How does a small helical binder cover aromatic side chains while satisfying the polar groups right beside them? That is the problem at this site on a VOC domain-containing protein from Actinomycetes, where strands, a helix and an acidic loop form one mixed surface.

Target sequence: MAYTQIYVNLPVADLEVSKQVYTAMGGTINPQFTDDTSAQVVLSEAIAVQQMTPEQFATFTERPVARGAIEAINALAAGSREEVDRFADAALAAGATEPRPAQDLGWLYNRAIDDPDGHSWELLAYDPSAMGSDPTSGQD

Starting minibinder, 89 residues: GLRRAIELFEEGDAAEAVRLLQRIWDEIAPDLDPKAWVLLRILFKMAIGHLRRYLNGEISYKKARARLEYVISNIEEYIKEIEEEDNNQ

Predicted starting complex, target first:
Amino acid sequence: MAYTQIYVNLPVADLEVSKQVYTAMGGTINPQFTDDTSAQVVLSEAIAVQQMTPEQFATFTERPVARGAIEAINALAAGSREEVDRFADAALAAGATEPRPAQDLGWLYNRAIDDPDGHSWELLAYDPSAMGSDPTSGQD
Amino acid sequence: GLRRAIELFEEGDAAEAVRLLQRIWDEIAPDLDPKAWVLLRILFKMAIGHLRRYLNGEISYKKARARLEYVISNIEEYIKEIEEEDNNQ
Repeated sequence: MAYTQIYVNLPVADLEVSKQVYTAMGGTINPQFTDDTSAQVVLSEAIAVQQMTPEQFATFTERPVARGAIEAINALAAGSREEVDRFADAALAAGATEPRPAQDLGWLYNRAIDDPDGHSWELLAYDPSAMGSDPTSGQD
Repeated sequence: GLRRAIELFEEGDAAEAVRLLQRIWDEIAPDLDPKAWVLLRILFKMAIGHLRRYLNGEISYKKARARLEYVISNIEEYIKEIEEEDNNQ
């Protein structure tokens, strides 16, 4: 395995609102890497989101910062459908939006959540046992 | 060296404090493992950012000084943590 950690850096217009949405989505604020210009939200041992005011985010690049368009859709696997619903409903209550209906394929359940700044997430629960029979059973 | 940035700021030379923090980052960055590199870069940019906001008139001296102290303390704490981790190997 070549990589062990991801740090997703995102520009956010209102840091306090964004912290509330990502905490509602199951995140925990790490105060050591948080001030009034940037906040680290830890989603798991290997996954963190570093949220920044637009001015602080712009110090990381000479290139223009994208606005008003989707450039990435990030997927987070939760432990169950119930956990997906709990996090999604809490994020919506905290200020996120749900741009499409939930998708239920049996083996995959997912909900799309956009944060208040338009950063797109899919919260999903995966059940590989529901993917269908062994090919030797042949009798689909 | 990191505390010298606070002293320079208090002496009225926020621009030199920025340059000092940049030099310290350039000196330590090549020796950092990838996780430390990412996390310390965030902290250094926070510290430099507050100094620059002060220089641009965007925050008061008192606010900039408090934020600088907070971030530098976090840098020092994190460096101590990674040094202790290395010594325990």

All structures and outcomes here are predictions, not measurements. Each variant is built on the baseline, the best design so far, and compared with it.

Carrying I42R, L43F and R67K, the binder is predicted to bind far worse. On its helix 3, Ile42 lies against target Gln50 and Phe60, and Leu43 against target Phe33; on helix 4, Arg67 pairs with target Asp36. The variant cannot be placed reliably, so a buried charge at 42 is only a suspect.

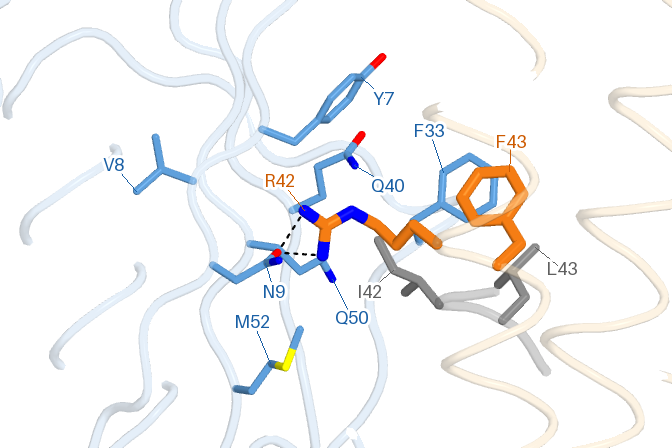
I42R and L43F near target Phe33 and Gln50, with old side chains gray, new ones orange and target residues blue. Each close-up shows one of several predicted models, with close polar atoms joined by dashes; some don't hold up in repeat predictions, and the text doesn't count them.

Predicted binding of the M46S, R67K, N74H variant falls far behind the baseline. Met46 normally rests along target Phe33, Thr34, Asp35 and Ser38, while Asn74 hydrogen-bonds to the target's Gln32 backbone. No dependable complex emerges, perhaps because the hold on this loop weakens.

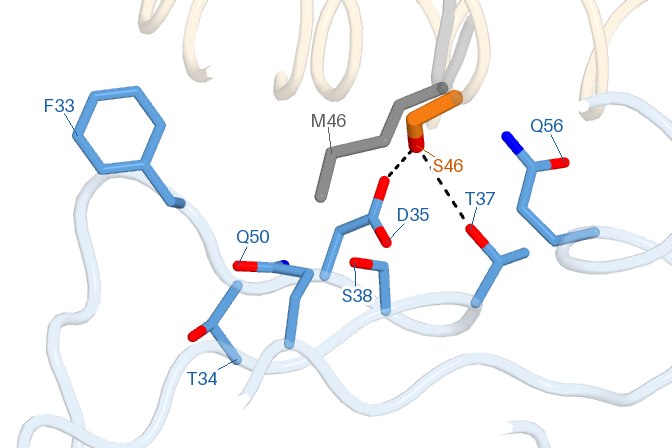
M46S beside target Phe33, Thr34, Asp35 and Ser38.

With I42Y in place, the modelled binder holds far more tightly and becomes the baseline. Tyrosine keeps isoleucine's contacts with target Gln50 and Phe60, reaches target Met52 and hydrogen-bonds to target Asn9. A large ring with a polar tip seems well matched to this partly polar patch.

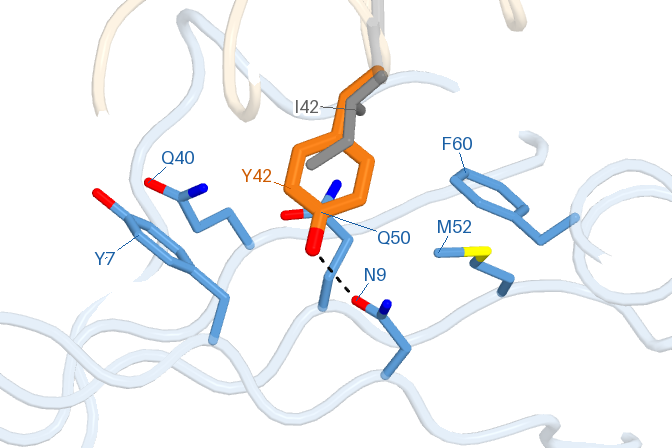
I42Y among target Asn9, Gln50, Met52 and Phe60.

Y70R is predicted to be roughly neutral and is not kept. On helix 4, Tyr70's hydrogen bonds to the backbone of target Pro31 and Thr34 disappear, and arginine finds no lasting partner. A new salt bridge from binder Arg53 to target Asp36 may compensate.

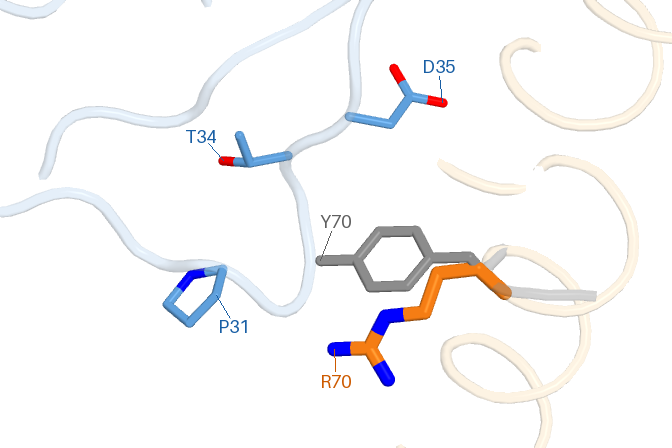
Y70R near target Pro31, Thr34 and Asp35.

For L39H, Y70G and Y78R, computed binding moves sharply downward. His39 adds a hydrogen bond to target Tyr7, but Gly70 loses the target loop, and Arg78 only grazes target Gln32 where tyrosine covered both it and Phe33. Removing both rings from helix 4 may outweigh the new bond.

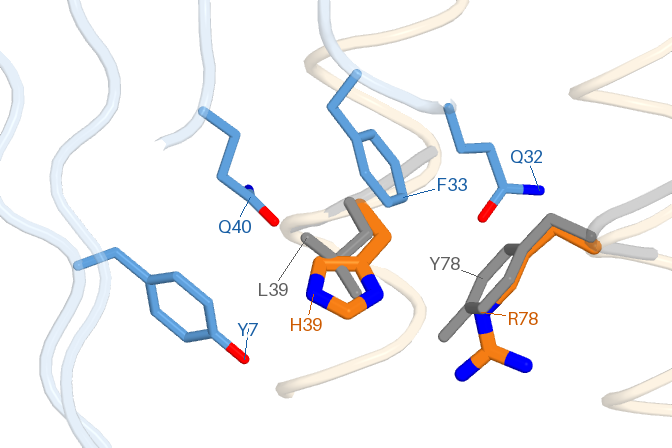
L39H and Y78R with target Tyr7, Gln32 and Phe33.

Carrying L43R, K45R and E81I, the binder is expected to bind far worse. In the baseline, Leu43 meets target Phe33, Lys45 engages the target helix at Gln56, Thr59 and Phe60, and Glu81 hydrogen-bonds to target Gln32. Without a trustworthy new structure, the cause stays open.

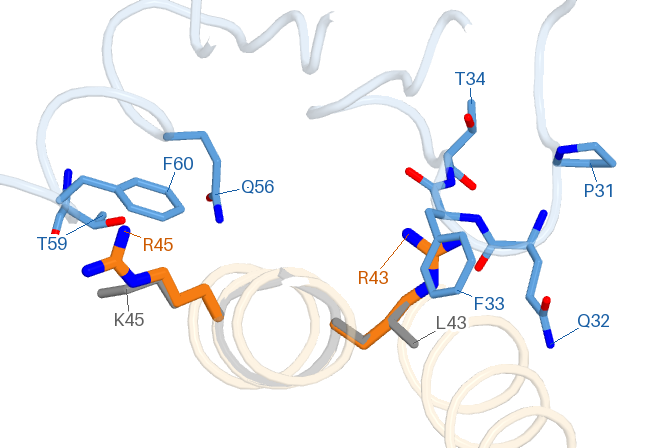
K45R and L43R, overlaid on the earlier design's pose, near target Phe33, Thr59 and Phe60.

Modelled binding of the M46W variant trails the baseline badly. No convincing docking remains. Flexible methionine fits between target Phe33, Asp35 and Ser38, where a rigid indole is probably too bulky.

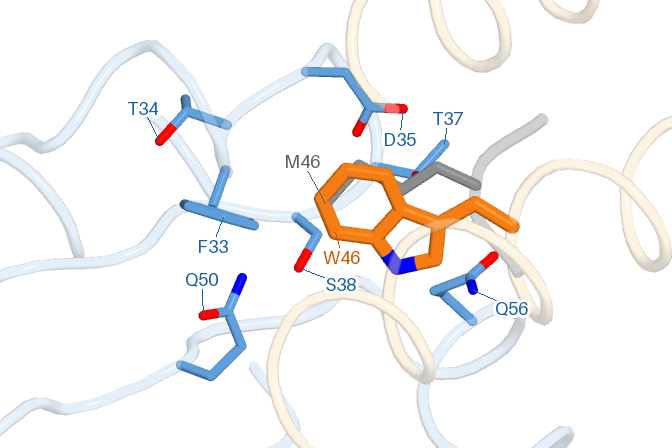
M46W beside target Phe33, Asp35 and Ser38.

Once M46G and H50R are made, predicted binding is far looser. Arg50 trades histidine's hydrogen bond to target Asp35 for a salt bridge to neighbouring Asp36, while Gly46 scarcely reaches the target. The space methionine vacates is the likelier cost, though neither swap is isolated.

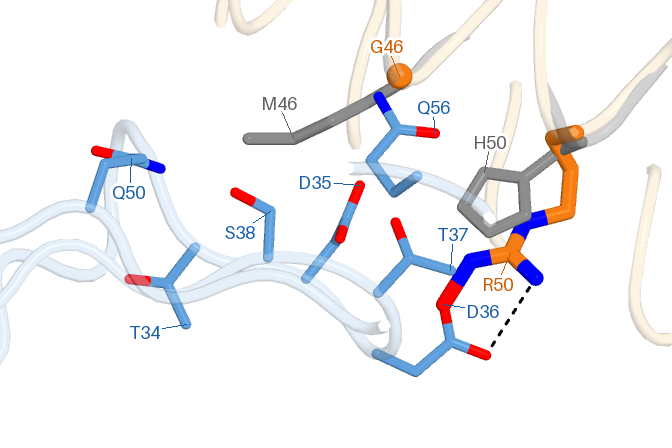
M46G and H50R along target Asp35, Asp36 and Thr37.

L39Q with G49M gives a better predicted binder, which becomes the baseline. Gln39 keeps leucine's contacts with target Tyr7 and Phe33 and adds a hydrogen bond to target Gln40. Further along helix 3, Met49 reaches target Thr37, Glu55 and Gln56, where glycine had no stable contact. Either the amide or the added coverage could be responsible.

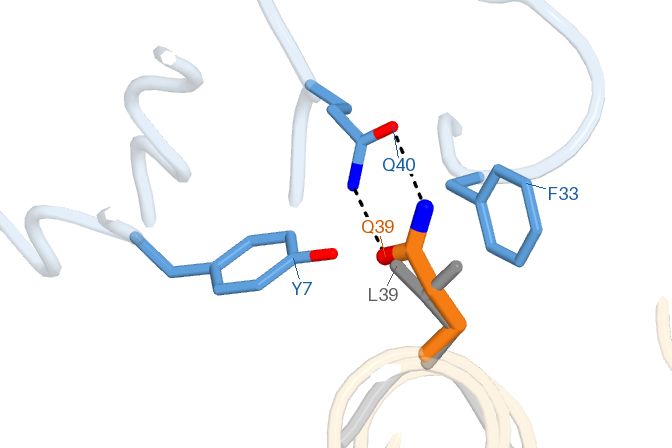
L39Q among target Tyr7, Phe33 and Gln40.

For K62E and S73G, computed binding stays about level, and the baseline stands. Neither helix 4 position engages the target steadily before or after. A salt bridge appears between binder Arg53 and target Glu55, without evident benefit.

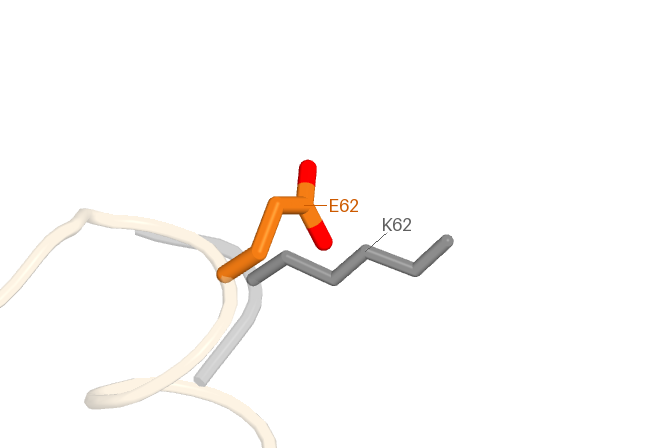
K62E, with no target residue close enough to draw.

Carrying H50Q, N56K and R67K, the binder is predicted to bind better, and all three swaps join the baseline. Binder Gln50 hydrogen-bonds to target Asp35 and Asp36, where histidine reached only Asp35. Lys67 preserves the salt bridge to that same Asp36, and Lys56 stays clear of the interface. Binder Arg53 and Val71 also settle against target Thr37 and Asp35, respectively, suggesting a closer overall fit to the acidic loop.

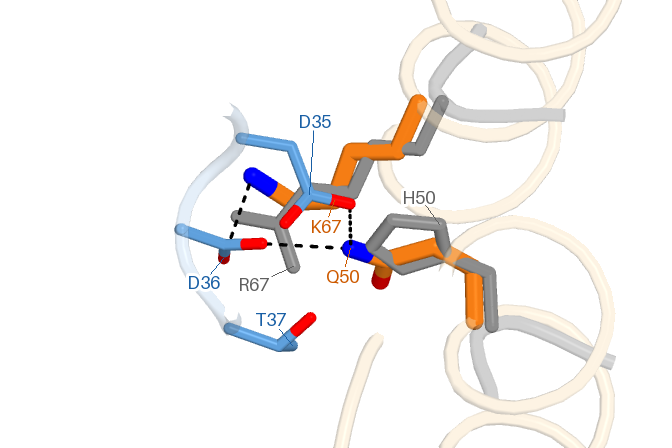
H50Q and R67K facing target Asp35, Asp36 and Thr37.

Expected binding of the Y42I, M49G variant falls far short of the baseline. Both swaps restore starting residues. Ile42 retains only target Gln50, and Gly49 merely brushes target Gln56, so lost coverage of the strands and helix is the likely explanation.

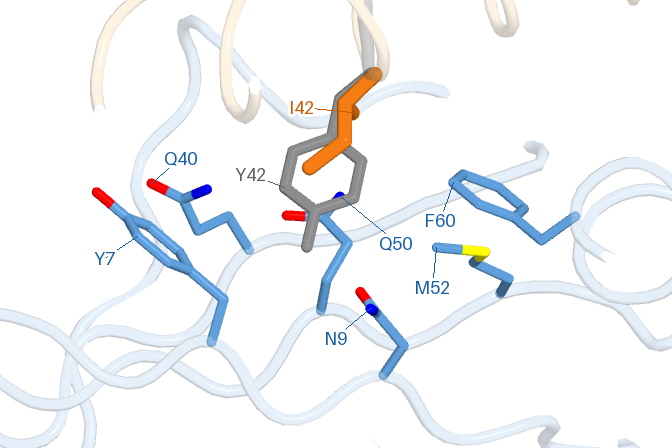
Y42I among target Asn9, Gln50, Met52 and Phe60.

With Q39E in place, the modelled binder holds more loosely. Glutamate still lies against target Tyr7 and Phe33, but hydrogen-bonds to Tyr7 instead of target Gln40, and binder Glu81 loses its bond to target Gln32. Since the shape hardly changes, the cost may come from pulling a carboxylate out of water beside aromatic rings.

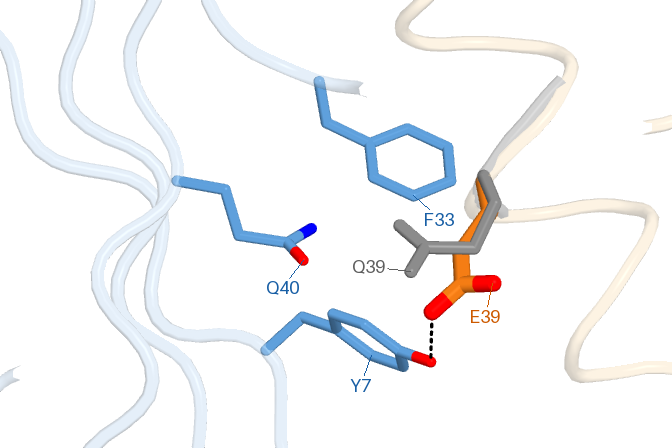
Q39E beside target Tyr7, Phe33 and Gln40.

Q39I with V71N makes a far worse predicted binder. Isoleucine cannot reproduce the hydrogen bond to target Gln40, and asparagine puts a polar group where Val71 leaned on target Asp35. Either could matter, but the complex is too uncertain to tell.

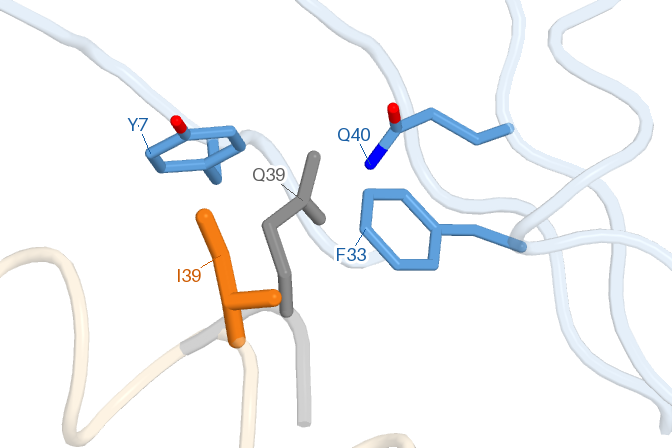
Q39I near target Tyr7, Phe33 and Gln40.

For Y42Q, L43F and R53H, computed binding drops steeply. The swaps remove the ring at 42, add bulk against target Phe33 and replace the arginine now paired with target Asp36. No reliable arrangement is found, and the effects cannot be separated.

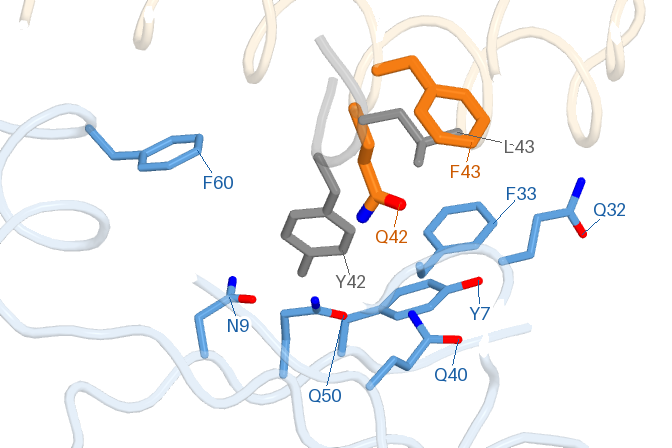
Y42Q and L43F with target Asn9, Phe33, Gln50 and Phe60.

Carrying R41Y, R53H and Y78H, the binder is expected to bind far worse. Tyr41 still meets target Phe60, but His53 exchanges the salt bridge to target Asp36 for a hydrogen bond to target Glu55, and His78 loses target Gln32. Binder Gln39 also lets go of target Gln40, so the damage looks widely spread.

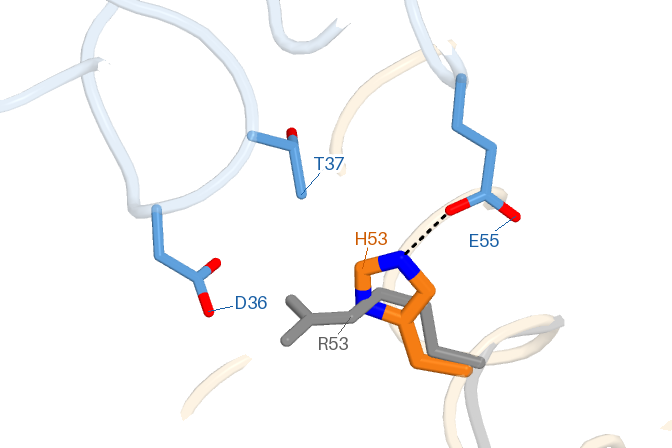
R53H near target Asp36, Thr37 and Glu55.

Predicted binding of the K45N, K67H, N74Y variant lags far behind the baseline. The original residues hydrogen-bond to target Thr59, pair with target Asp36 and bond to the target's Gln32 backbone, respectively. Altered reach and charge could disturb these, though no credible complex is available to check.

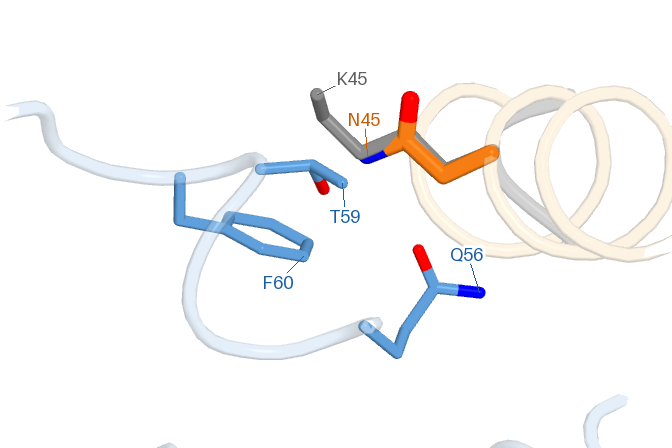
K45N, overlaid on the earlier design's pose, beside target Gln56, Thr59 and Phe60.

Once K45N, Q50H and Y70L are made, modelled binding is far looser. Asn45 still touches target Thr59 and Phe60 but lacks the backbone-mediated bonds seen with lysine. His50 keeps only target Asp35, and Leu70 loses the loop. Because Y70R alone is tolerated, positions 45 and 50 are plausible contributors.

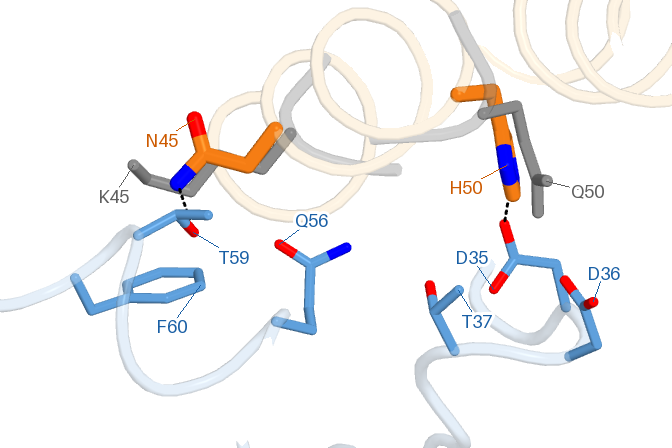
K45N and Q50H with target Asp35, Asp36, Thr59 and Phe60.

The best design carries L39Q, I42Y, G49M, H50Q, N56K and R67K. It is predicted to bind far better than the start, with a confidently modelled interface.

Final sequence: GLRRAIELFEEGDAAEAVRLLQRIWDEIAPDLDPKAWVQLRYLFKMAIMQLRRYLKGEISYKKARAKLEYVISNIEEYIKEIEEEDNNQ

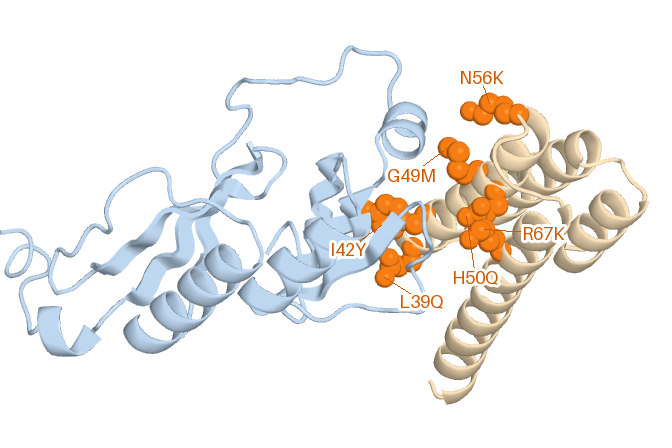
The final complex, target pale blue and binder pale orange, with side chains changed from the start as orange spheres.

The predictions favor a helix 3 that combines close packing with neutral hydrogen-bonding groups. The clearest case is tyrosine at 42, spanning target Asn9, Gln50, Met52 and Phe60. Slender methionine suits 46, and glutamine beats glutamate at 39. Met49 and binder Gln50 look useful, though each arrives alongside other swaps. Leu43 and Tyr78 cover target Phe33, Lys45 holds the target helix, Asn74 meets the loop backbone, and positive charges at 53 and 67 face target Asp36; the case for keeping these also rests on combined swaps.

Positions 62, 70 and 73 appear to tolerate some change. The predictions argue against tryptophan at 46 and an acid at 39 and, less directly, against tiny residues at 46, losing the ring at 42, or disturbing several polar contacts at once.